A tyrosine just short of the C-terminus is the landmark of this site, sitting where a long helix gives way to a short tail. The target is a coil-containing protein from an unclassified Caudoviricetes phage, and the design is a 68-residue minibinder. All structures and binding outcomes here are computer predictions, not measurements.

Target sequence: MQHYFGKVGTNQLTSNRTGVCPEGFVPTKGNQKPPFDEWELSSDGSFIEIKKSNGELFAEEMTSLNDKHYQDVLDATNSYNIAKARDGSTETEKVIAARAKLADIDTQYEVDQLAIINKYYGA

Starting binder: SRRLRIRLSGASEEAVREAAENFRLLLRRVEEGREYFIVENYRPISEETISALKRMFRQFGRVEIVPQ

In silico complex, binder last:
């Protein structure tokens, strides 16, 4: 039978089969393992869930969106440059198509950006 | 307009720093002043976007947004 011990105010966990509590640790309440991915130990041996704030979740979603937008712009620019290099000149049709593609990418970004803002900060 | 002047009245130094970080996530270009930001986008900034920015940044202080 494994006995579980944690350090109060931390996410440090240890166990042994002897049941001898290491110095600086306390037994977990009910000899339980943490039921959360992110946690810290309470003074009574129970687990406190550490949740990301709305601000942290917003920043993660916006960072992901910004990375996608950067990649989409890069891909569109590279496709235009490759087509131009193969043809040996800049044609009006290629410039118009590239501008339209970039405008579509930026339009979708604005839609997605507003959706994330509204998700966390509400209309 | 592609350019906004955003003032955060009554904001602490920490709140201004947090607001600047959020502006960098939302807008393409940010210039910081003592009590305000100048932000710029590739395309005109819609009234819907301005309203959303006001709602978001109200948490940092009293918000004034003036299109340039």

The starting binder is the current lead until a variant overtakes it. Every replacement is in the binder.

## Trial 1: E48 and R55

With E48→P and R55→Y, predicted engagement with the target fades. In the lead, both sit in helix 2: E48 rests against target L114, while R55 hydrogen-bonds to target N118 and the G122 backbone. The variant has no reliable placement. Proline may strain the helix, and tyrosine may not reproduce arginine's bonds.

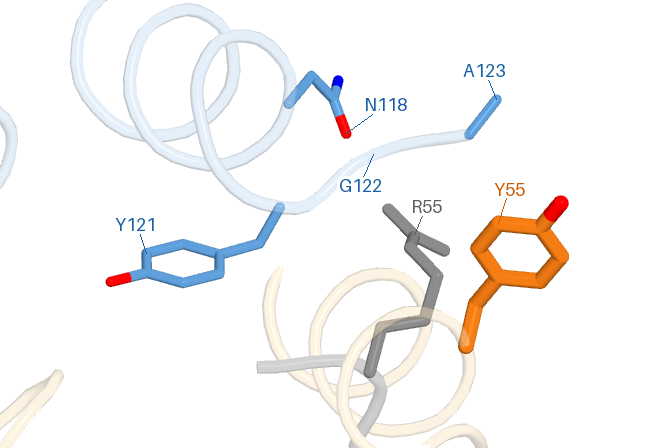
R55→Y near target N118, Y121, G122 and A123, with the old side chain gray, the new one orange and target residues blue. Here and below, any dashes link polar atoms that lie close in one sampled model; only those that persist from model to model count as bonds in the text.

## Trial 2: E21, R24 and F57

The binder with E21→R, R24→G and F57→L is predicted to underperform the current lead. None of the original residues touches the target consistently, so the contacts don't explain why the docking becomes uncertain.

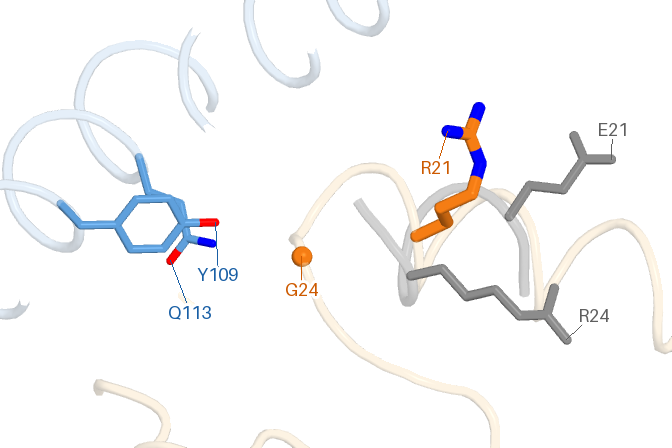
R24→G and E21→R overlaid on the earlier pose, near target Y109 and Q113.

## Trial 3: E48, T49 and Q59

With E48→F, T49→W and Q59→V, the binder is expected to rank far below the current lead. E48 and, faintly, T49 meet target L114, while Q59 leans on target Y121. No dependable pose remains. The aromatics may crowd the interface, and valine suits helices poorly.

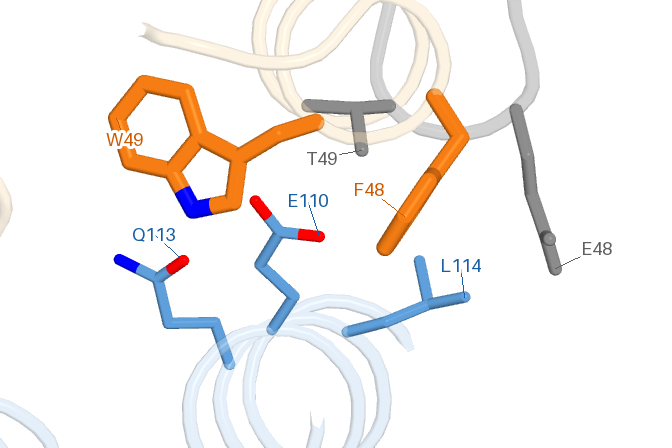
T49→W and E48→F beside target E110, Q113 and L114.

## Trial 4: L26, T49 and A52

The L26→Y, T49→M and A52→F variant's predicted engagement drops sharply. Loop residue L26 normally touches target Q113, and little A52 fits against target I117. All three side chains grow and the model cannot settle the complex, which suggests crowding without identifying where.

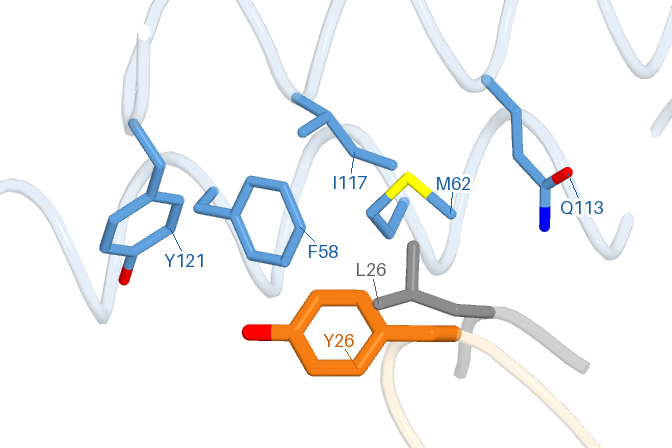
L26→Y among target F58, M62, Q113, I117 and Y121.

## Trial 5: L26 and M56

The binder with L26→D and M56→D is modelled to underperform the lead badly. M56, in helix 2, lies against target F58 and Y121, and the variant finds no trustworthy pose. A short carboxylate is costly to shield from water and plausibly a poor partner for those rings, though L26→D may contribute.

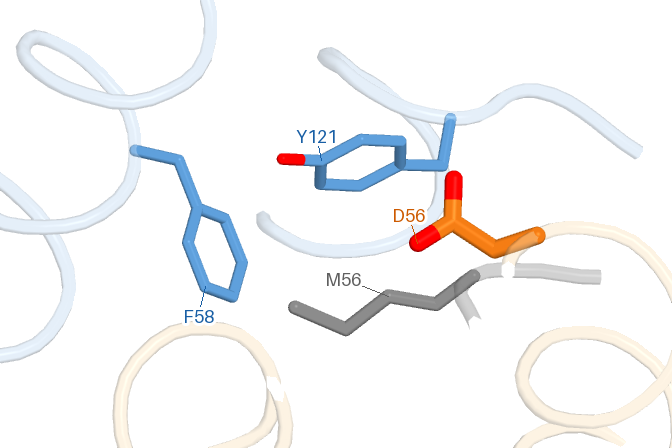
M56→D overlaid on the earlier pose, beside target F58 and Y121.

## Trial 6: E48 and A52

With E48→L and A52→D, the predicted ranking falls far below the lead's. The original residues cover target L114 and I117, and the variant's position is unresolved. Leucine looks compatible with that greasy stripe, so charge against I117 is the likelier problem, but neither replacement is isolated.

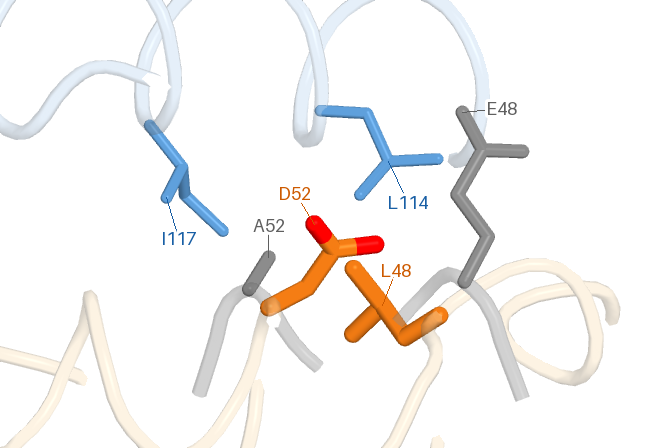
A52→D and E48→L overlaid on the earlier pose, near target L114 and I117.

## Trial 7: L25, R55 and M56

With L25→Y, R55→N and M56→W, modelled engagement weakens. L25 only grazes target N66 and Y109, whereas R55 and M56 hold the target's C-terminal end. No clear pose emerges. Asparagine may fall short of the tail, and tryptophan may be too broad beside the target's rings.

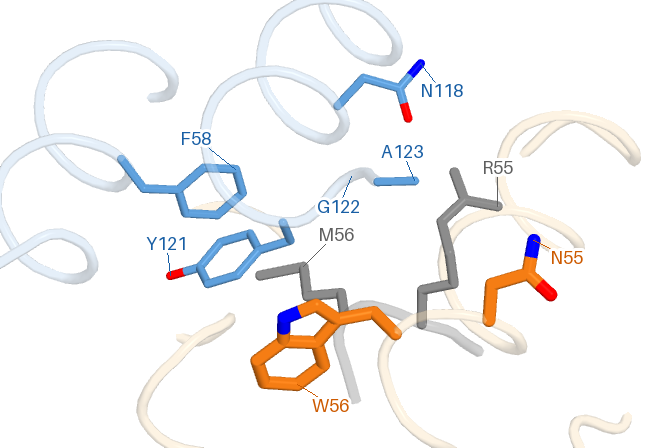
R55→N and M56→W near target F58, N118, Y121, G122 and A123.

## Trial 8: R55

The binder with R55→Q alone is predicted to underperform the current lead. Arginine bonds to target N118 and G122 while lying across G122 and A123. With glutamine, the placement becomes unreliable. Since glutamine can also donate hydrogen bonds, arginine's reach and charge probably matter.

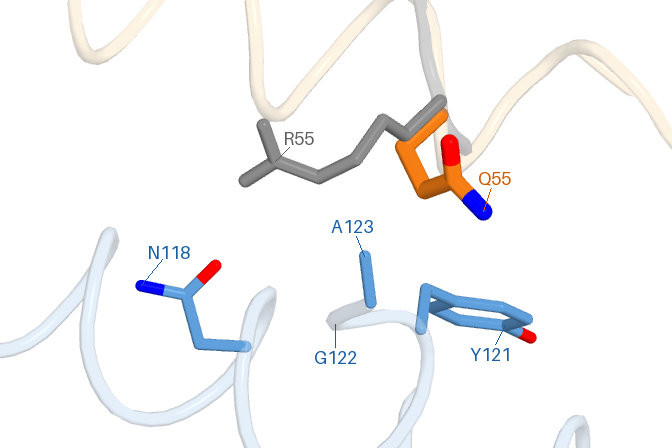
R55→Q beside target N118, Y121, G122 and A123.

## Trial 9: L25 and R43

With L25→K and R43→Y, the binder is expected to rank below the lead. Both loop residues make only glancing contacts, R43 with target D106 and E110. The variant does not dock convincingly, perhaps because it removes a positive charge beside those acids.

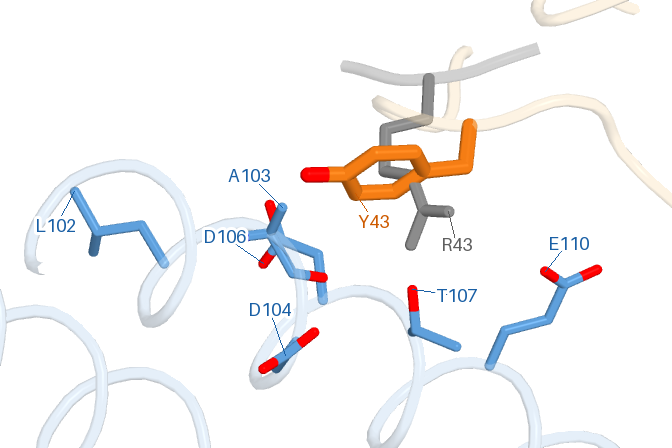
R43→Y near target D106, T107 and E110.

## Trial 10: L53 and F60

The L53→I and F60→I variant's predicted engagement intensifies. Neither original helix 2 residue has a steady target contact. I53 now brushes target I117, I60 stays clear, and binder R43 gains contact with target T107. Internal repacking may help, since these contacts explain little. Both replacements carry forward in the new lead.

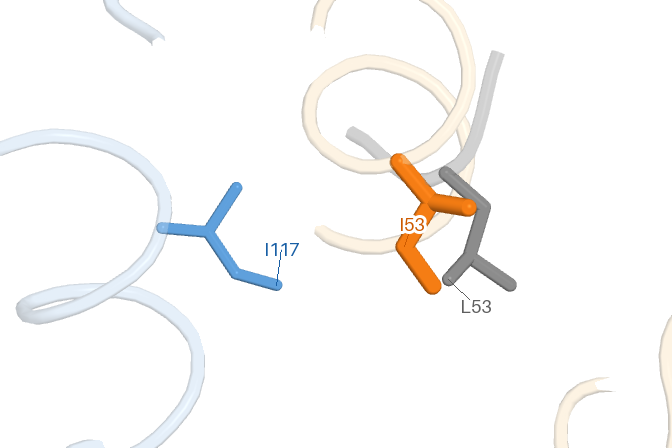
L53→I next to target I117.

## Trial 11: R24

The binder with R24→Q is computed to underperform the current lead. In this lead, loop residue R24 hydrogen-bonds to target T63, while glutamine merely rests against target N66. The pose shifts and binder R43 loses target T107, so the shorter side chain seems to cost an anchor in this arrangement.

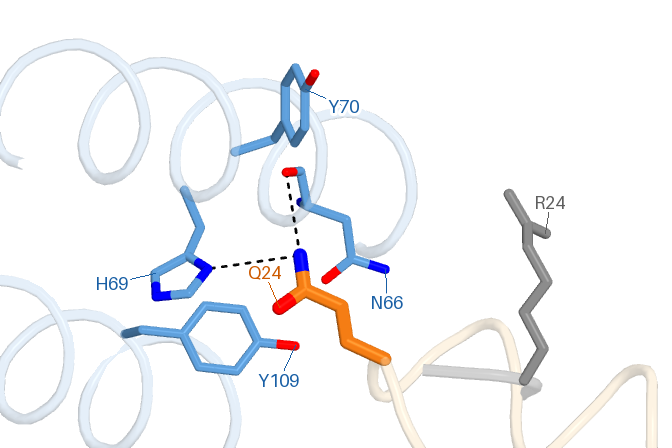
R24→Q with the old binder overlaid on the new pose, near target N66, H69, Y70 and Y109.

## Trial 12: N22, I45 and M56

With N22→E, I45→A and M56→Y, the binder's predicted rank is below the lead's. Position 22, in helix 1, trades target G55 for A59, M62 and a backbone hydrogen bond to N66. Binder A45 still skims target E110, Y56 keeps target F58 and Y121, and R24 gains a bond to N66. These contacts leave the decline unexplained.

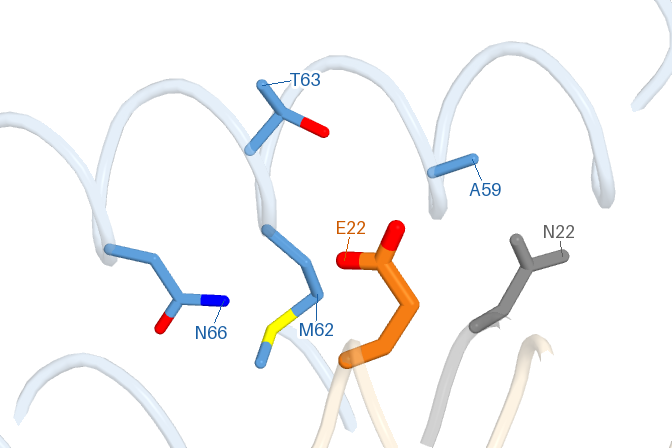
N22→E with the old binder overlaid on the new pose, near target A59, M62, T63 and N66.

## Trial 13: Y42, R43 and Q59

With Y42→H, R43→Y and Q59→E, predicted engagement fades. H42 gives up tyrosine's contacts with target H69, D106 and Y109. Y43 reaches D106 and Y109 but lacks arginine's hydrogen bond to target T107. E59 leaves target Y121, and binder F23 loses target F58. New contacts from binder L25 and L26 apparently cannot compensate.

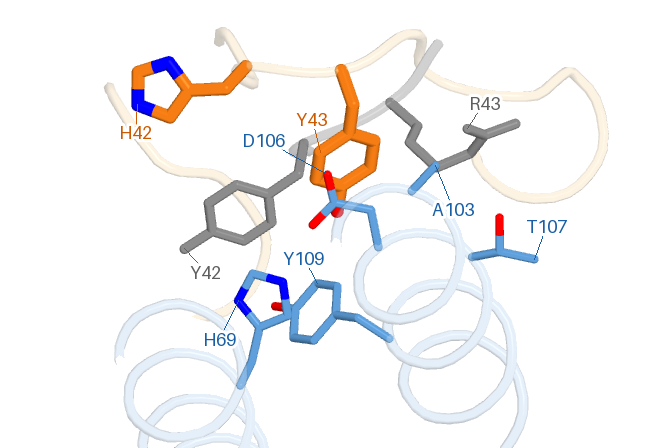
R43→Y and Y42→H near target H69, D106, T107 and Y109.

## Trial 14: F23, L25 and Q59

The binder with F23→I, L25→E and Q59→H is expected to underperform the lead. F23, in helix 1, touches target F58 and Y121, but I23 holds neither, and H59 also loses Y121. E25 adds hydrogen bonds to target T63 and N66, while binder R43 and S46 lose target T107 and E110, respectively. The losses probably outweigh the gains.

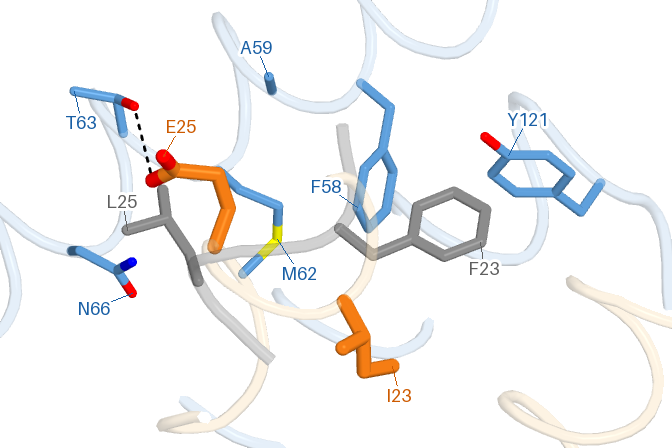
L25→E and F23→I near target F58, M62, T63, N66 and Y121.

## Trial 15: R43

With R43→E, the binder is predicted to rank below the current lead. Arginine lies against target D106 and hydrogen-bonds to T107, whereas glutamate keeps no lasting contact. Repulsion from this acidic stretch is a reasonable explanation.

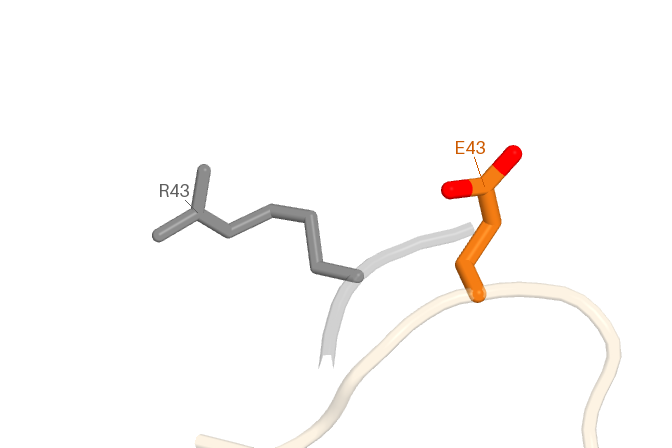
R43→E with the old binder overlaid on the new pose, and no target residue close enough to draw.

## Trial 16: R43, M56 and Q59

The R43→S, M56→Y and Q59→M variant's modelled engagement falls steeply. Serine is probably too short to reach target D106 and T107, and the other replacements alter the packing around target Y121. With no credible pose, their shares cannot be separated.

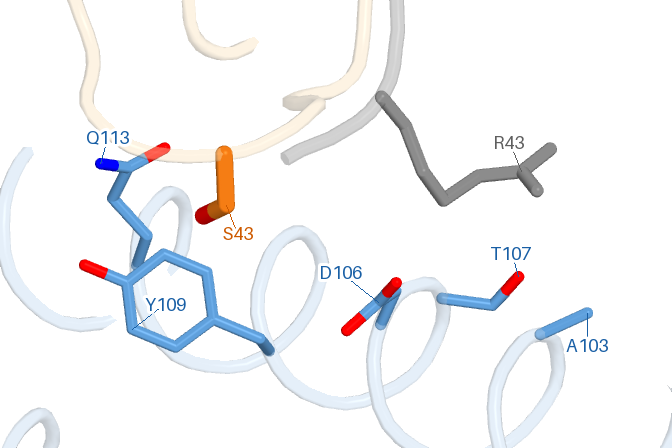
R43→S overlaid on the earlier pose, near target D106, T107 and Y109.

## Trial 17: F23

The binder with F23→L is predicted to outbind the current lead. As the pose shifts, leucine keeps target F58, leaves Y121, and reaches M62, Q113 and I117, with a backbone hydrogen bond to Q113. Binder R24 now bonds to target N66 and H69, and Q59 to the Y121 backbone, though R43 loses target T107.

Leucine seems to fit between the target's helices better than a flat ring. Isoleucine, tried with other replacements, held no contact here, so shape may matter as much as greasiness. F23→L carries forward.

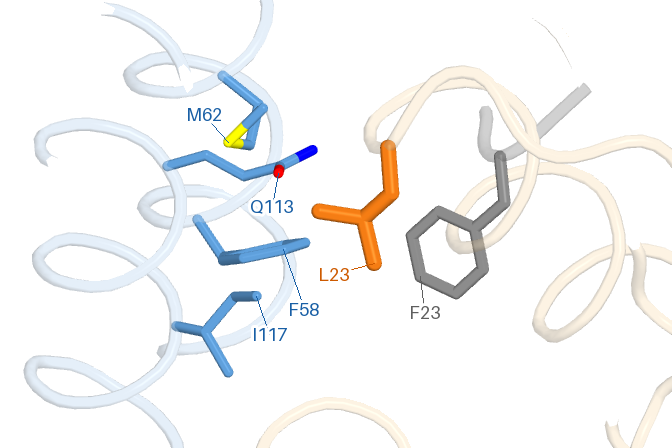
F23→L with the old binder overlaid on the new pose, among target F58, M62, Q113 and I117.

## Trial 18: R24, I45 and M56

With R24→Q, I45→S and M56→R, the binder is expected to rank above the current lead. Q24 hydrogen-bonds to target N66 and H69 and touches Y109, much as arginine did. S45 still skims target E110, and R56 keeps target F58 and Y121, plausibly through its long aliphatic stem or cation–π attraction. Binder T49 gains E110, while Q59 loses its backbone bond to Y121.

R24→Q was unfavorable alone in trial 11, so either the shifted pose accommodates it or its companions offset it. All three carry forward.

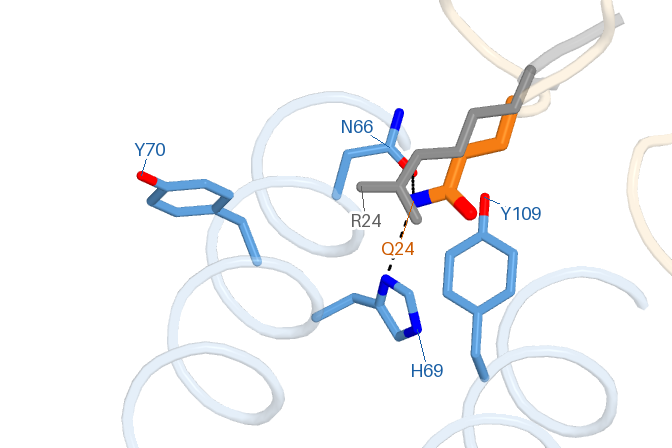
R24→Q beside target N66, H69, Y70 and Y109.

## Trial 19: R28, E31 and V66

With R28→P, E31→R and V66→T, predicted engagement drops heavily. None of these loop residues steadily contacts the target, yet the variant has no secure pose. The contacts offer no explanation, though the binder's own fold may be disturbed.

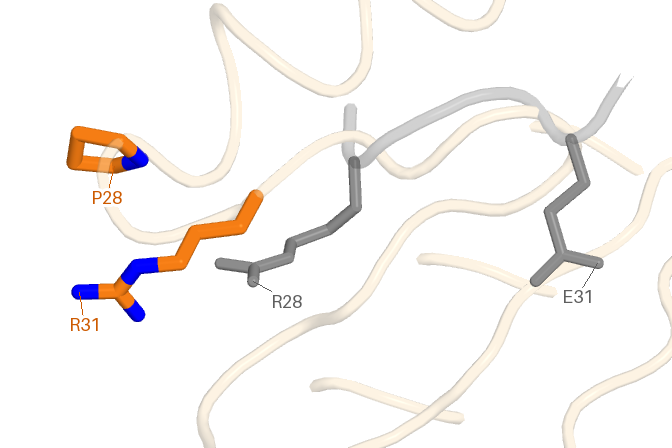
R28→P and E31→R overlaid on the earlier pose, with no target residue close enough to draw.

## The resulting design

The best design comes from trial 18 and carries F23→L, R24→Q, I45→S, L53→I, M56→R and F60→I. It is predicted to bind far better than the start, with a confidently modelled interface.

Final binder: SRRLRIRLSGASEEAVREAAENLQLLLRRVEEGREYFIVENYRPSSEETISAIKRRFRQIGRVEIVPQ

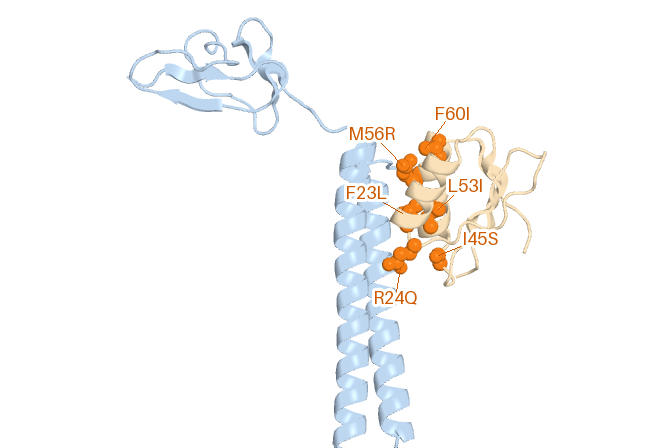
The final complex, with the target pale blue, the binder pale orange and side chains that differ from the start as orange spheres.

## What this target wants

The predictions favor a nonpolar core with polar anchors around it. At the core, that means leucine at binder position 23, among target F58, M62, Q113 and I117, and a small residue at 52 against I117. Position 56 suits a long, flexible side chain, methionine or arginine, beside target F58 and Y121, with binder Q59 also touching Y121.

Around the edge, the predictions favor arginine at 55 for target N118 and the tail backbone, and at 43 for a salt bridge with target D106. Binder N22 bonds through its backbone to target N66, and position 24 suits a hydrogen-bonding side chain for N66 and H69, depending on the pose. Binder S46 and T49 hydrogen-bond to target E110, while E48 covers L114.

The clearest things to avoid are shortening R55 and reversing the charge at 43. Aspartate at 52 or 56, aromatics at 48, 49, 52 or 56, and proline at 28 or 48 also look unfavorable in the predictions, though each appears only alongside other replacements.